# Fitting a nanobody to a charged helical surface

The site on this target, a eukaryotic phosphoglycerate mutase family protein, mixes acidic, basic and hydrophobic side chains along its helices. A binder has to cover the greasy parts without burying polar groups that have no partner. All structures and binding outcomes here come from computation, and none has been measured.

Target sequence: MNFLHRDKHADAHDQVTNAPHKAALSHELLASAASYEAMKAYEKHVQEQGHPDDHAKAKEILATLSGGFVDRMVETKGLDAIDKEKAKRQATAHTDSQLS

Starting nanobody: DVQLVESGGGVVQPGGSLRLSCVASGYISSKYTLGWYRQAPGKEREKVAHILGSSITYYADSAKGRFTISRDESKNTVYLQMNSLRPEDTAAYYCRAYDLIDDVDYWGQGTLVTVSS

Predicted structure:
């Protein structure tokens, strides 16, 4: 039961997705938003494909989903100042903690 | 909206190979699974393979070891390399993009693969 954690990350997701072009977003906010979308997409992926064989595969799927969100926001919102790799690492840390 | 256009189908002898391509319009992100389905006359449409991101792949049992799905993100293209083709692989092959967040399917028009001597 993760709805309290999702509320914080859901708020970040709303802020990032509604942000205008060239918004001043922090890598922490972006990472929190990315982890929320990754967990939602992961849940749907599991419904379609079933659970992955182990935690390592689950982590791989979640990192792919969260990294893709970071890339998408940086590109579509023109976030030139964002450290993408740092944001991706922080997003992965968020999703890893939700698996454990 | 996403539009998908398949190509690469044709007639091939048993044991032959074909490479199918599916070009997507618009931006395709990691929230999509991209995949290939097929439908033979009189049968239900069935999954062949799908890919998440650039490397997370899934295959139907009938495709394992013979078919390889891959993606070129810079070209918005997903491929299906089909080797060791058999008559049972004869079907219309459809590209699918499935949006995991919005729960929306996009399908191509299909490309015909015929495996016969």
């Amino acid at each position: 039961m993760n709805f309290l954690h999702r509320d914080k990350h859901a708020d970040a997701h709303d802020q990032v997705t509604n942000a205008p072009h060239k918004a001043a977003l922090s890598h922490e906010l972006l990472a929190s938003a990315a982890s929320y979308e990754a967990m939602k997409a992961y849940e749907k992926h599991v419904q379609e494909q079933g659970h992955p064989d182990d935690h390592a595969k689950a982590k791989e799927i979640l990192a792919t989903l969260s990294g893709g969100f970071v890339d998408r926001m940086v590109e579509t919102k023109g976030l030139d100042a964002i450290d993408k790799e740092k944001a991706k690492r922080q997003a992965t840390a968020h999703t890893d903690s939700q698996l454990s | 909206d996403v539009q998908l256009v398949e190509s690469g189908g044709g007639v091939v002898q048993p044991g032959g190979s074909l490479r199918l391509s599916c070009v997507a319009s618009g931006y395709i992100s990691s929230k999509y699974t991209l995949g290939w389905y097929r439908q033979a006359p009189g049968k239900e449409r069935e999954k062949v393979a799908h890919i998440l991101g650039s490397s997370i792949t899934y295959y139907a049992d009938s495709a394992k070891g013979r078919f390889t799905i891959s993606r070129d993100e810079s070209k918005n293209t997903v491929y299906l390399q089909m080797n060791s083709l058999r008559p049972e692989d004869t079907a219309a092959y459809y590209c699918r993009a499935y949006d995991l967040i919005d729960d929306v399917d996009y399908w191509g028009q299909g490309t015909l693969v015929t495996v016969s001597s």

Numbering is sequential along each chain and follows no antibody scheme. Mutations are always in the binder, and each mutant is built from and compared with the current lead, the best design so far.

## Y58->K

What happens when lysine replaces this CDR2 tyrosine?

Prediction: Affinity is predicted to be much lower. Y58 rests against target H45 and Q49, whereas the mutant cannot be placed reliably. A flexible, charged chain probably cannot stand in for the ring.

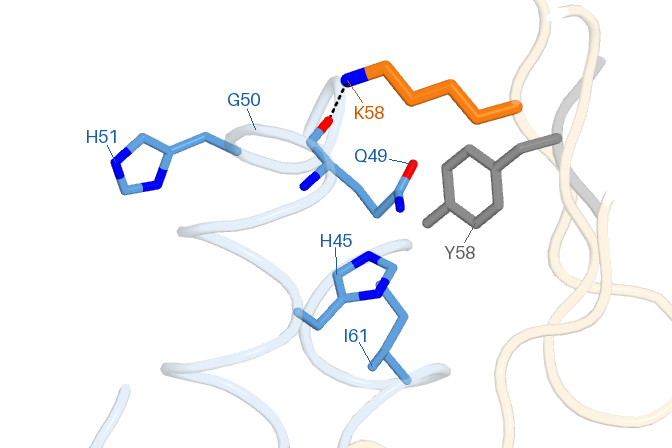
Y58->K near target H45, Q49 and I61, with the old side chain gray, the new one orange and target residues blue. Dashes in these pictures mark polar contacts in a single prediction; the discussion ignores those that don't recur across predictions.

## K31->N

How does a shorter, neutral amide fare in CDR1?

Prediction: Predicted affinity is higher, and this mutant becomes the current lead. K31 lies against target R72, pairing like charges. N31 instead hydrogen-bonds to the target backbone at L65 and F69 and sits against G68. Binder D99 also gains a salt bridge to R72, I101 reaches the same arginine, and the L100 backbone bonds to target K44. Both new bonds and reduced repulsion may contribute.

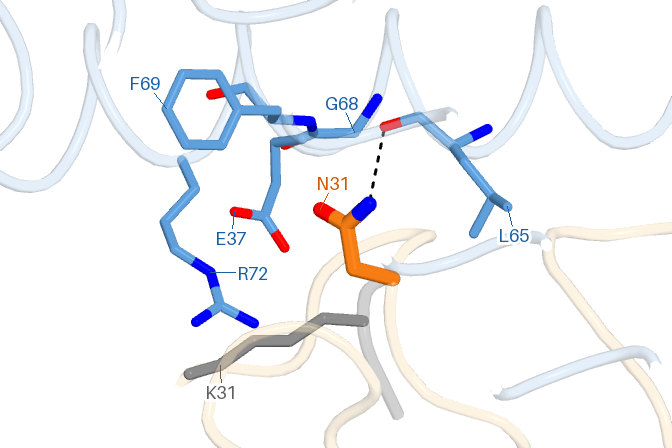
K31->N beside target L65, G68, F69 and R72.

## D99->T

What follows from exchanging this CDR3 acid for threonine?

Prediction: The mutant has lower predicted affinity. The salt bridge to target R72 gives way to a glancing contact, and binder N31 loses its bonds to the target backbone. Binder S29 shifts its hydrogen bond from R72 to the backbone of target G68, apparently without making up the loss.

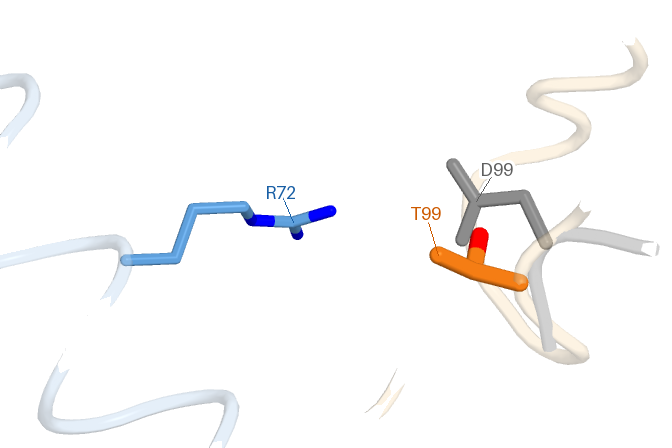
D99->T next to target R72.

## G53->D

What if this CDR2 glycine acquires an acidic side chain?

Prediction: Predicted affinity is far lower. G53 only grazes target T64, while D53 and binder L52 both settle against it. Binder Y27 loses contact with target E75, and I101 loses its backbone bond to target K44. The loop may need glycine's small size or flexibility.

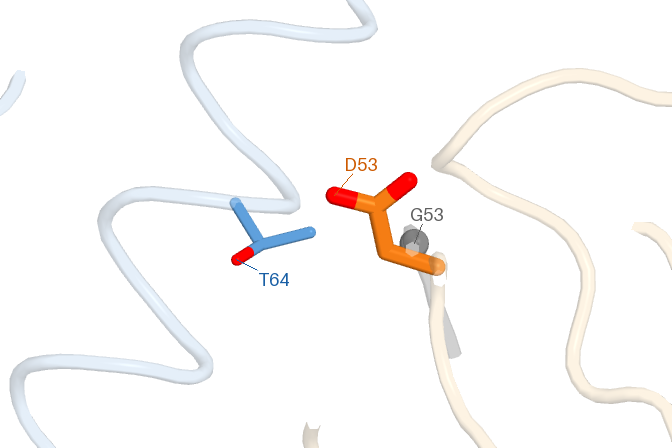
D53 in place of glycine (G53->D), with target T64.

## N31->I

How does a branched hydrocarbon compare with the amide?

Prediction: Isoleucine gives lower predicted affinity. It touches target L65, G68 and R72, but its side chain cannot make asparagine's hydrogen bonds to the helix backbone. Packing seems an inadequate substitute.

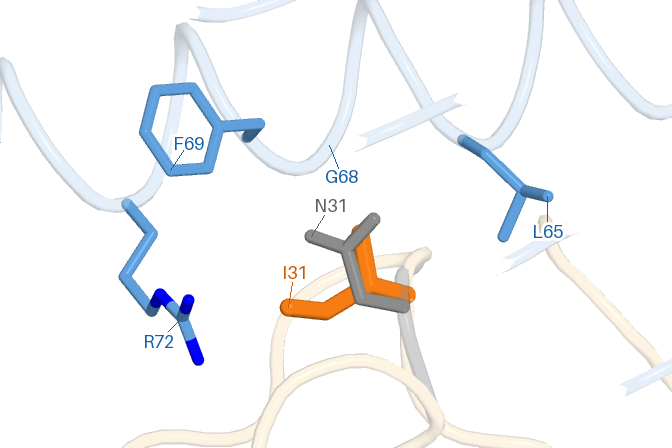
N31->I among target L65, G68, F69 and R72.

## D103->G

Does removing this CDR3 side chain matter?

Prediction: Predicted affinity is essentially unchanged, and the current lead keeps D103. Although it forms a salt bridge with target K44 in the starting design, by now it hardly reaches that lysine, and glycine is no different. Elsewhere, binder K47 gains a salt bridge to target E48 while Y58 loses target H45, changes that may offset each other.

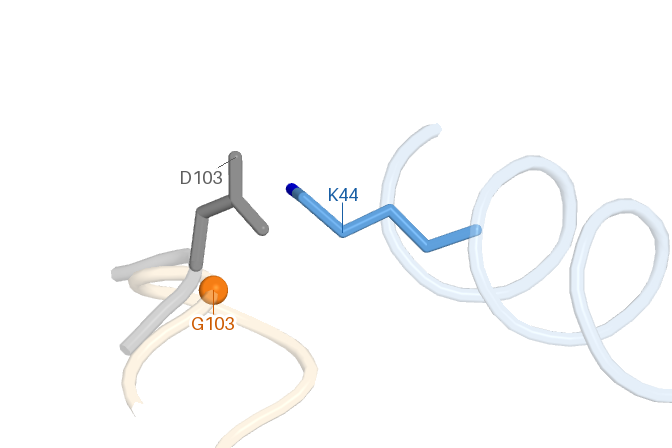
D103->G near target K44.

## I56->S

What does a small polar residue do at this CDR2 position?

Prediction: Much lower affinity is predicted. I56 nestles against target E60, I61 and T64, and with serine no dependable binding arrangement emerges. The isoleucine likely serves as a hydrophobic anchor.

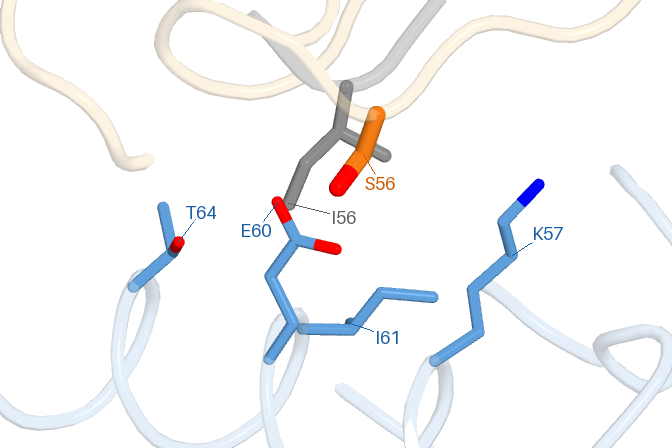
I56->S with target K57, E60, I61 and T64.

## N31->K + I101->F

How does restoring lysine combine with an aromatic ring in CDR3?

Prediction: Together they give far lower predicted affinity. In the current lead, N31 bonds to the target backbone, and I101 touches target E37 and R72 while making a backbone bond to K44. The mutant's placement is too uncertain to read contacts from. Lysine's earlier showing makes it a suspect, but this pair cannot separate the effects.

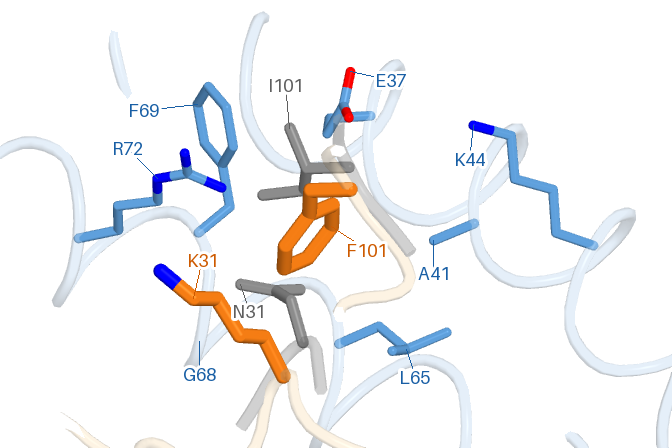
N31->K + I101->F amid target E37, K44, L65, F69 and R72.

## N31->L

What about leucine, which resembles asparagine in shape?

Prediction: Predicted affinity is lower. L31 meets target L65, G68 and R72 without the amide's hydrogen bonds, and binder I101 slips away from R72. This suggests that polarity matters here beyond shape.

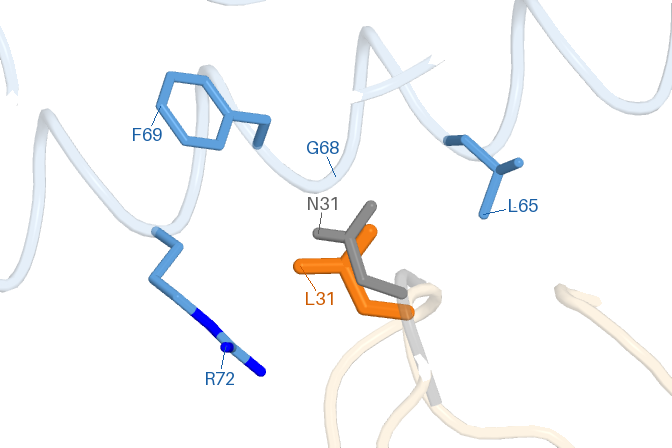
N31->L alongside target L65, G68, F69 and R72.

## N31->A

And if this side chain shrinks to a methyl group?

Prediction: Alanine also yields lower predicted affinity. It scarcely reaches target L65 and G68, and the amide's bonds disappear. Binder S30 picks up bonds to the target backbone at T64 and G68, but S29 loses its bond to target R72 and Y58 parts from target H45. Excess bulk is therefore unlikely to be the whole problem at position 31.

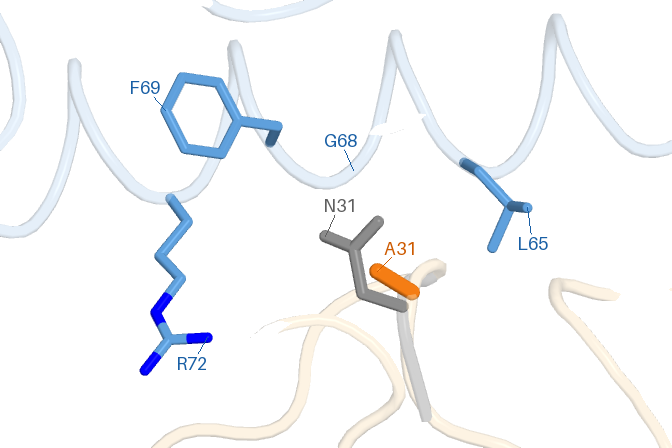
N31->A facing target L65, G68, F69 and R72.

## I101->L

Does moving a side-chain branch make a difference in CDR3?

Prediction: With leucine, predicted affinity is lower. It keeps contact with target E37 and R72 and adds F69, but the backbone hydrogen bond to target K44 is gone. Branching close to the main chain may help hold the loop in position.

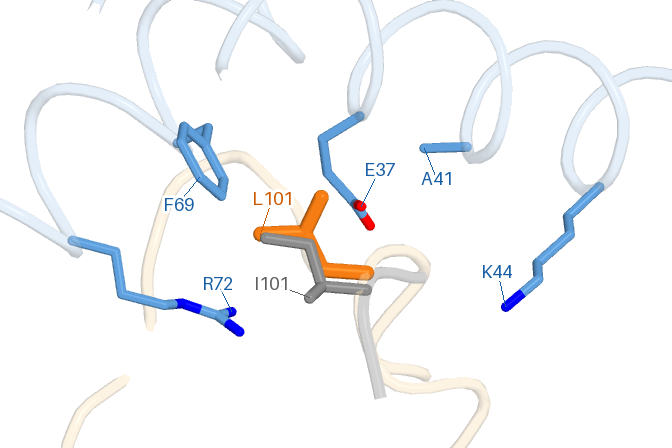
I101->L near target E37, K44, F69 and R72.

## S29->D

What comes of placing a negative charge here in CDR1?

Prediction: Higher predicted affinity makes this mutant the current lead. Serine's hydrogen bond to target R72 becomes a salt bridge, with D29 also lying against the arginine. Charge complementarity is the likely reason for the gain.

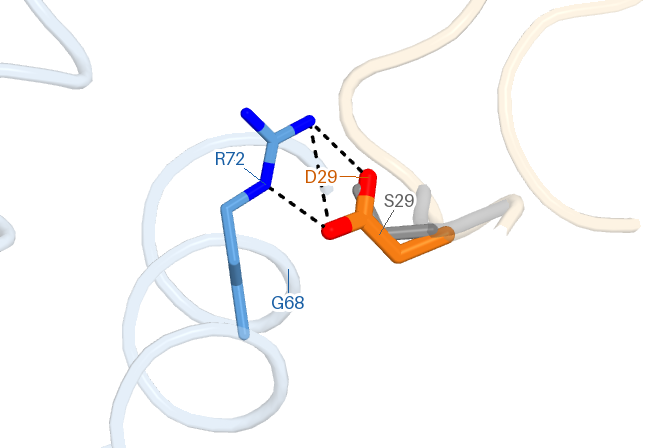
S29->D beside target G68 and R72.

## D29->S + I101->F

How does phenylalanine fare when paired with a return to serine?

Prediction: The pair has lower predicted affinity. The salt bridge from position 29 to target R72 is lost. F101 retains isoleucine's contacts and spreads onto target A41, G68 and F69, while binder N31 loses its hold on the helix. The ring may crowd N31, though giving up D29 could explain the outcome alone.

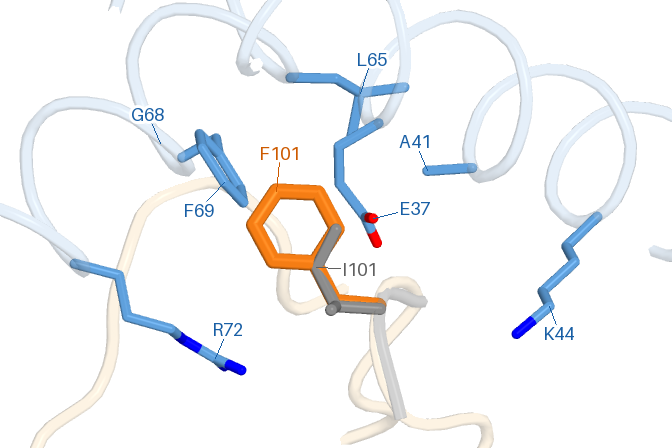
The I101->F mutation with target E37, A41, G68, F69 and R72.

## Y27->R + I101->V

What results from arginine in CDR1 and a smaller branched residue in CDR3?

Prediction: Predicted affinity is higher, and both mutations pass into the current lead. Where Y27 leans on target R72 and E75, R27 forms a salt bridge with E75. V101 preserves isoleucine's contacts, including the backbone bond to target K44, and adds F69. Binder D29 lies less snugly against R72 but keeps its salt bridge. Either mutation, or both, could supply the gain.

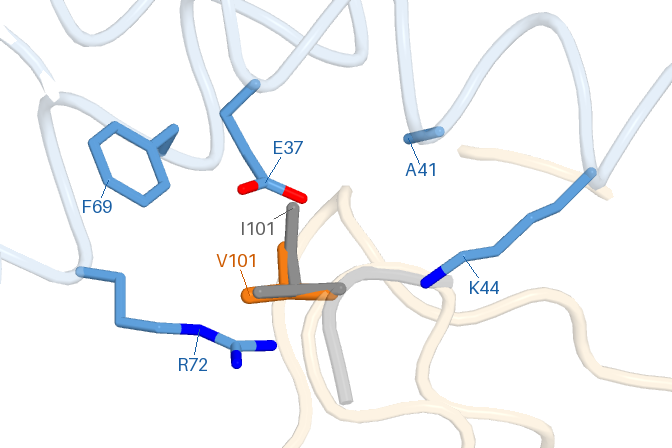
The I101->V mutation with target E37, K44, F69 and R72.

## D29->S + G53->F

What if serine returns while the CDR2 glycine becomes aromatic?

Prediction: Predicted affinity is much lower, and no trustworthy complex emerges. Serine cannot form D29's salt bridge to target R72, and phenylalanine adds bulk where glycine just brushes target T64. Crowding would fit the G53->D result, but neither mutation is isolated here.

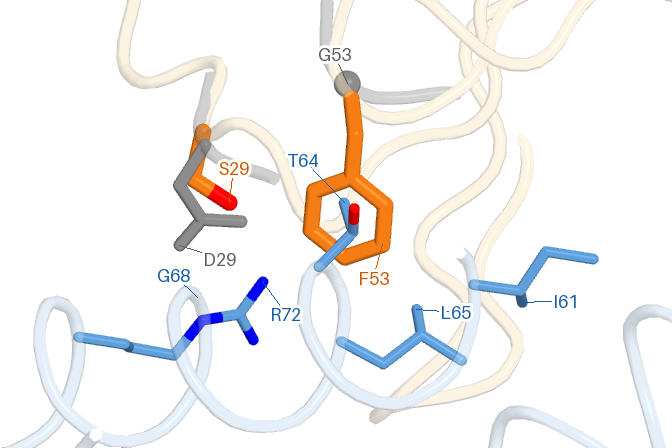
D29->S + G53->F laid onto the earlier design's pose, near target I61, T64, L65, G68 and R72.

## N31->Y

How does a ring bearing a hydroxyl compare with asparagine?

Prediction: Tyrosine's predicted affinity is lower, so N31 stays. Y31 covers target L65, G68, F69 and R72 but lacks the bonds to the backbone. Binder D99 and D102 lose their salt bridges to R72, and V101 loses contact with it, suggesting that the ring disturbs the arginine's surroundings.

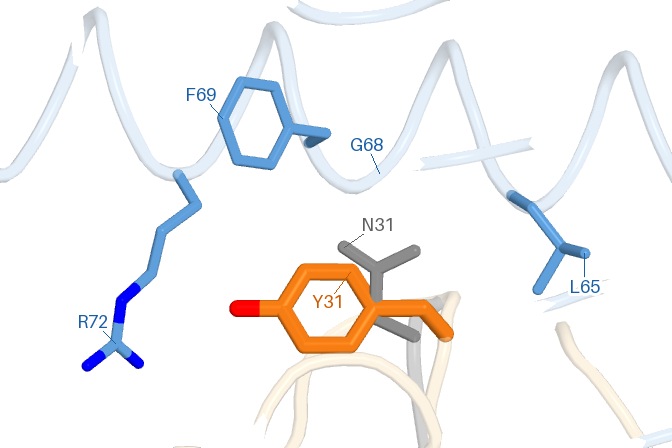
N31->Y against target L65, G68, F69 and R72.

## Y27->R + S29->D + K31->N + I101->V

The best design overall carries these four mutations. Its predicted affinity is far higher than the starting nanobody's, and its interface is modelled with confidence.

Final sequence: DVQLVESGGGVVQPGGSLRLSCVASGRIDSNYTLGWYRQAPGKEREKVAHILGSSITYYADSAKGRFTISRDESKNTVYLQMNSLRPEDTAAYYCRAYDLVDDVDYWGQGTLVTVSS

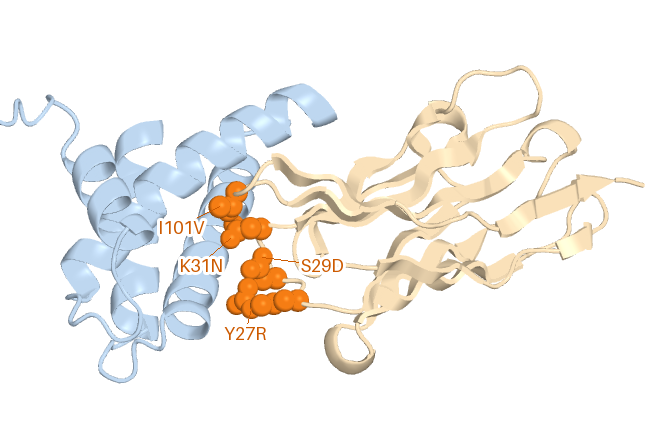
The final complex, with the target pale blue, the binder pale orange and side chains that differ from the start as orange spheres.

## What this target wants from a binder

The predictions favor matched charges: acids at binder positions 29, 99 and 102 around target R72, and arginines at 27 and 96 facing target E75 and E48. Of these, only 29 and 99 are tested alone. At binder position 31 they favor asparagine, whose compact amide reaches the helix backbone around target G68.

The favored packing comes from hydrophobic I56 against target I61 and T64, aromatic Y58 against target H45 and Q49, and valine or isoleucine at 101, with its backbone bond to target K44 intact.

The predictions argue against replacing binder G53, putting small polar or charged residues in place of the CDR2 anchors, or using lysine, hydrocarbons or tyrosine at 31. On this surface, extra packing appears to be a poor trade for well-placed hydrogen bonds and salt bridges.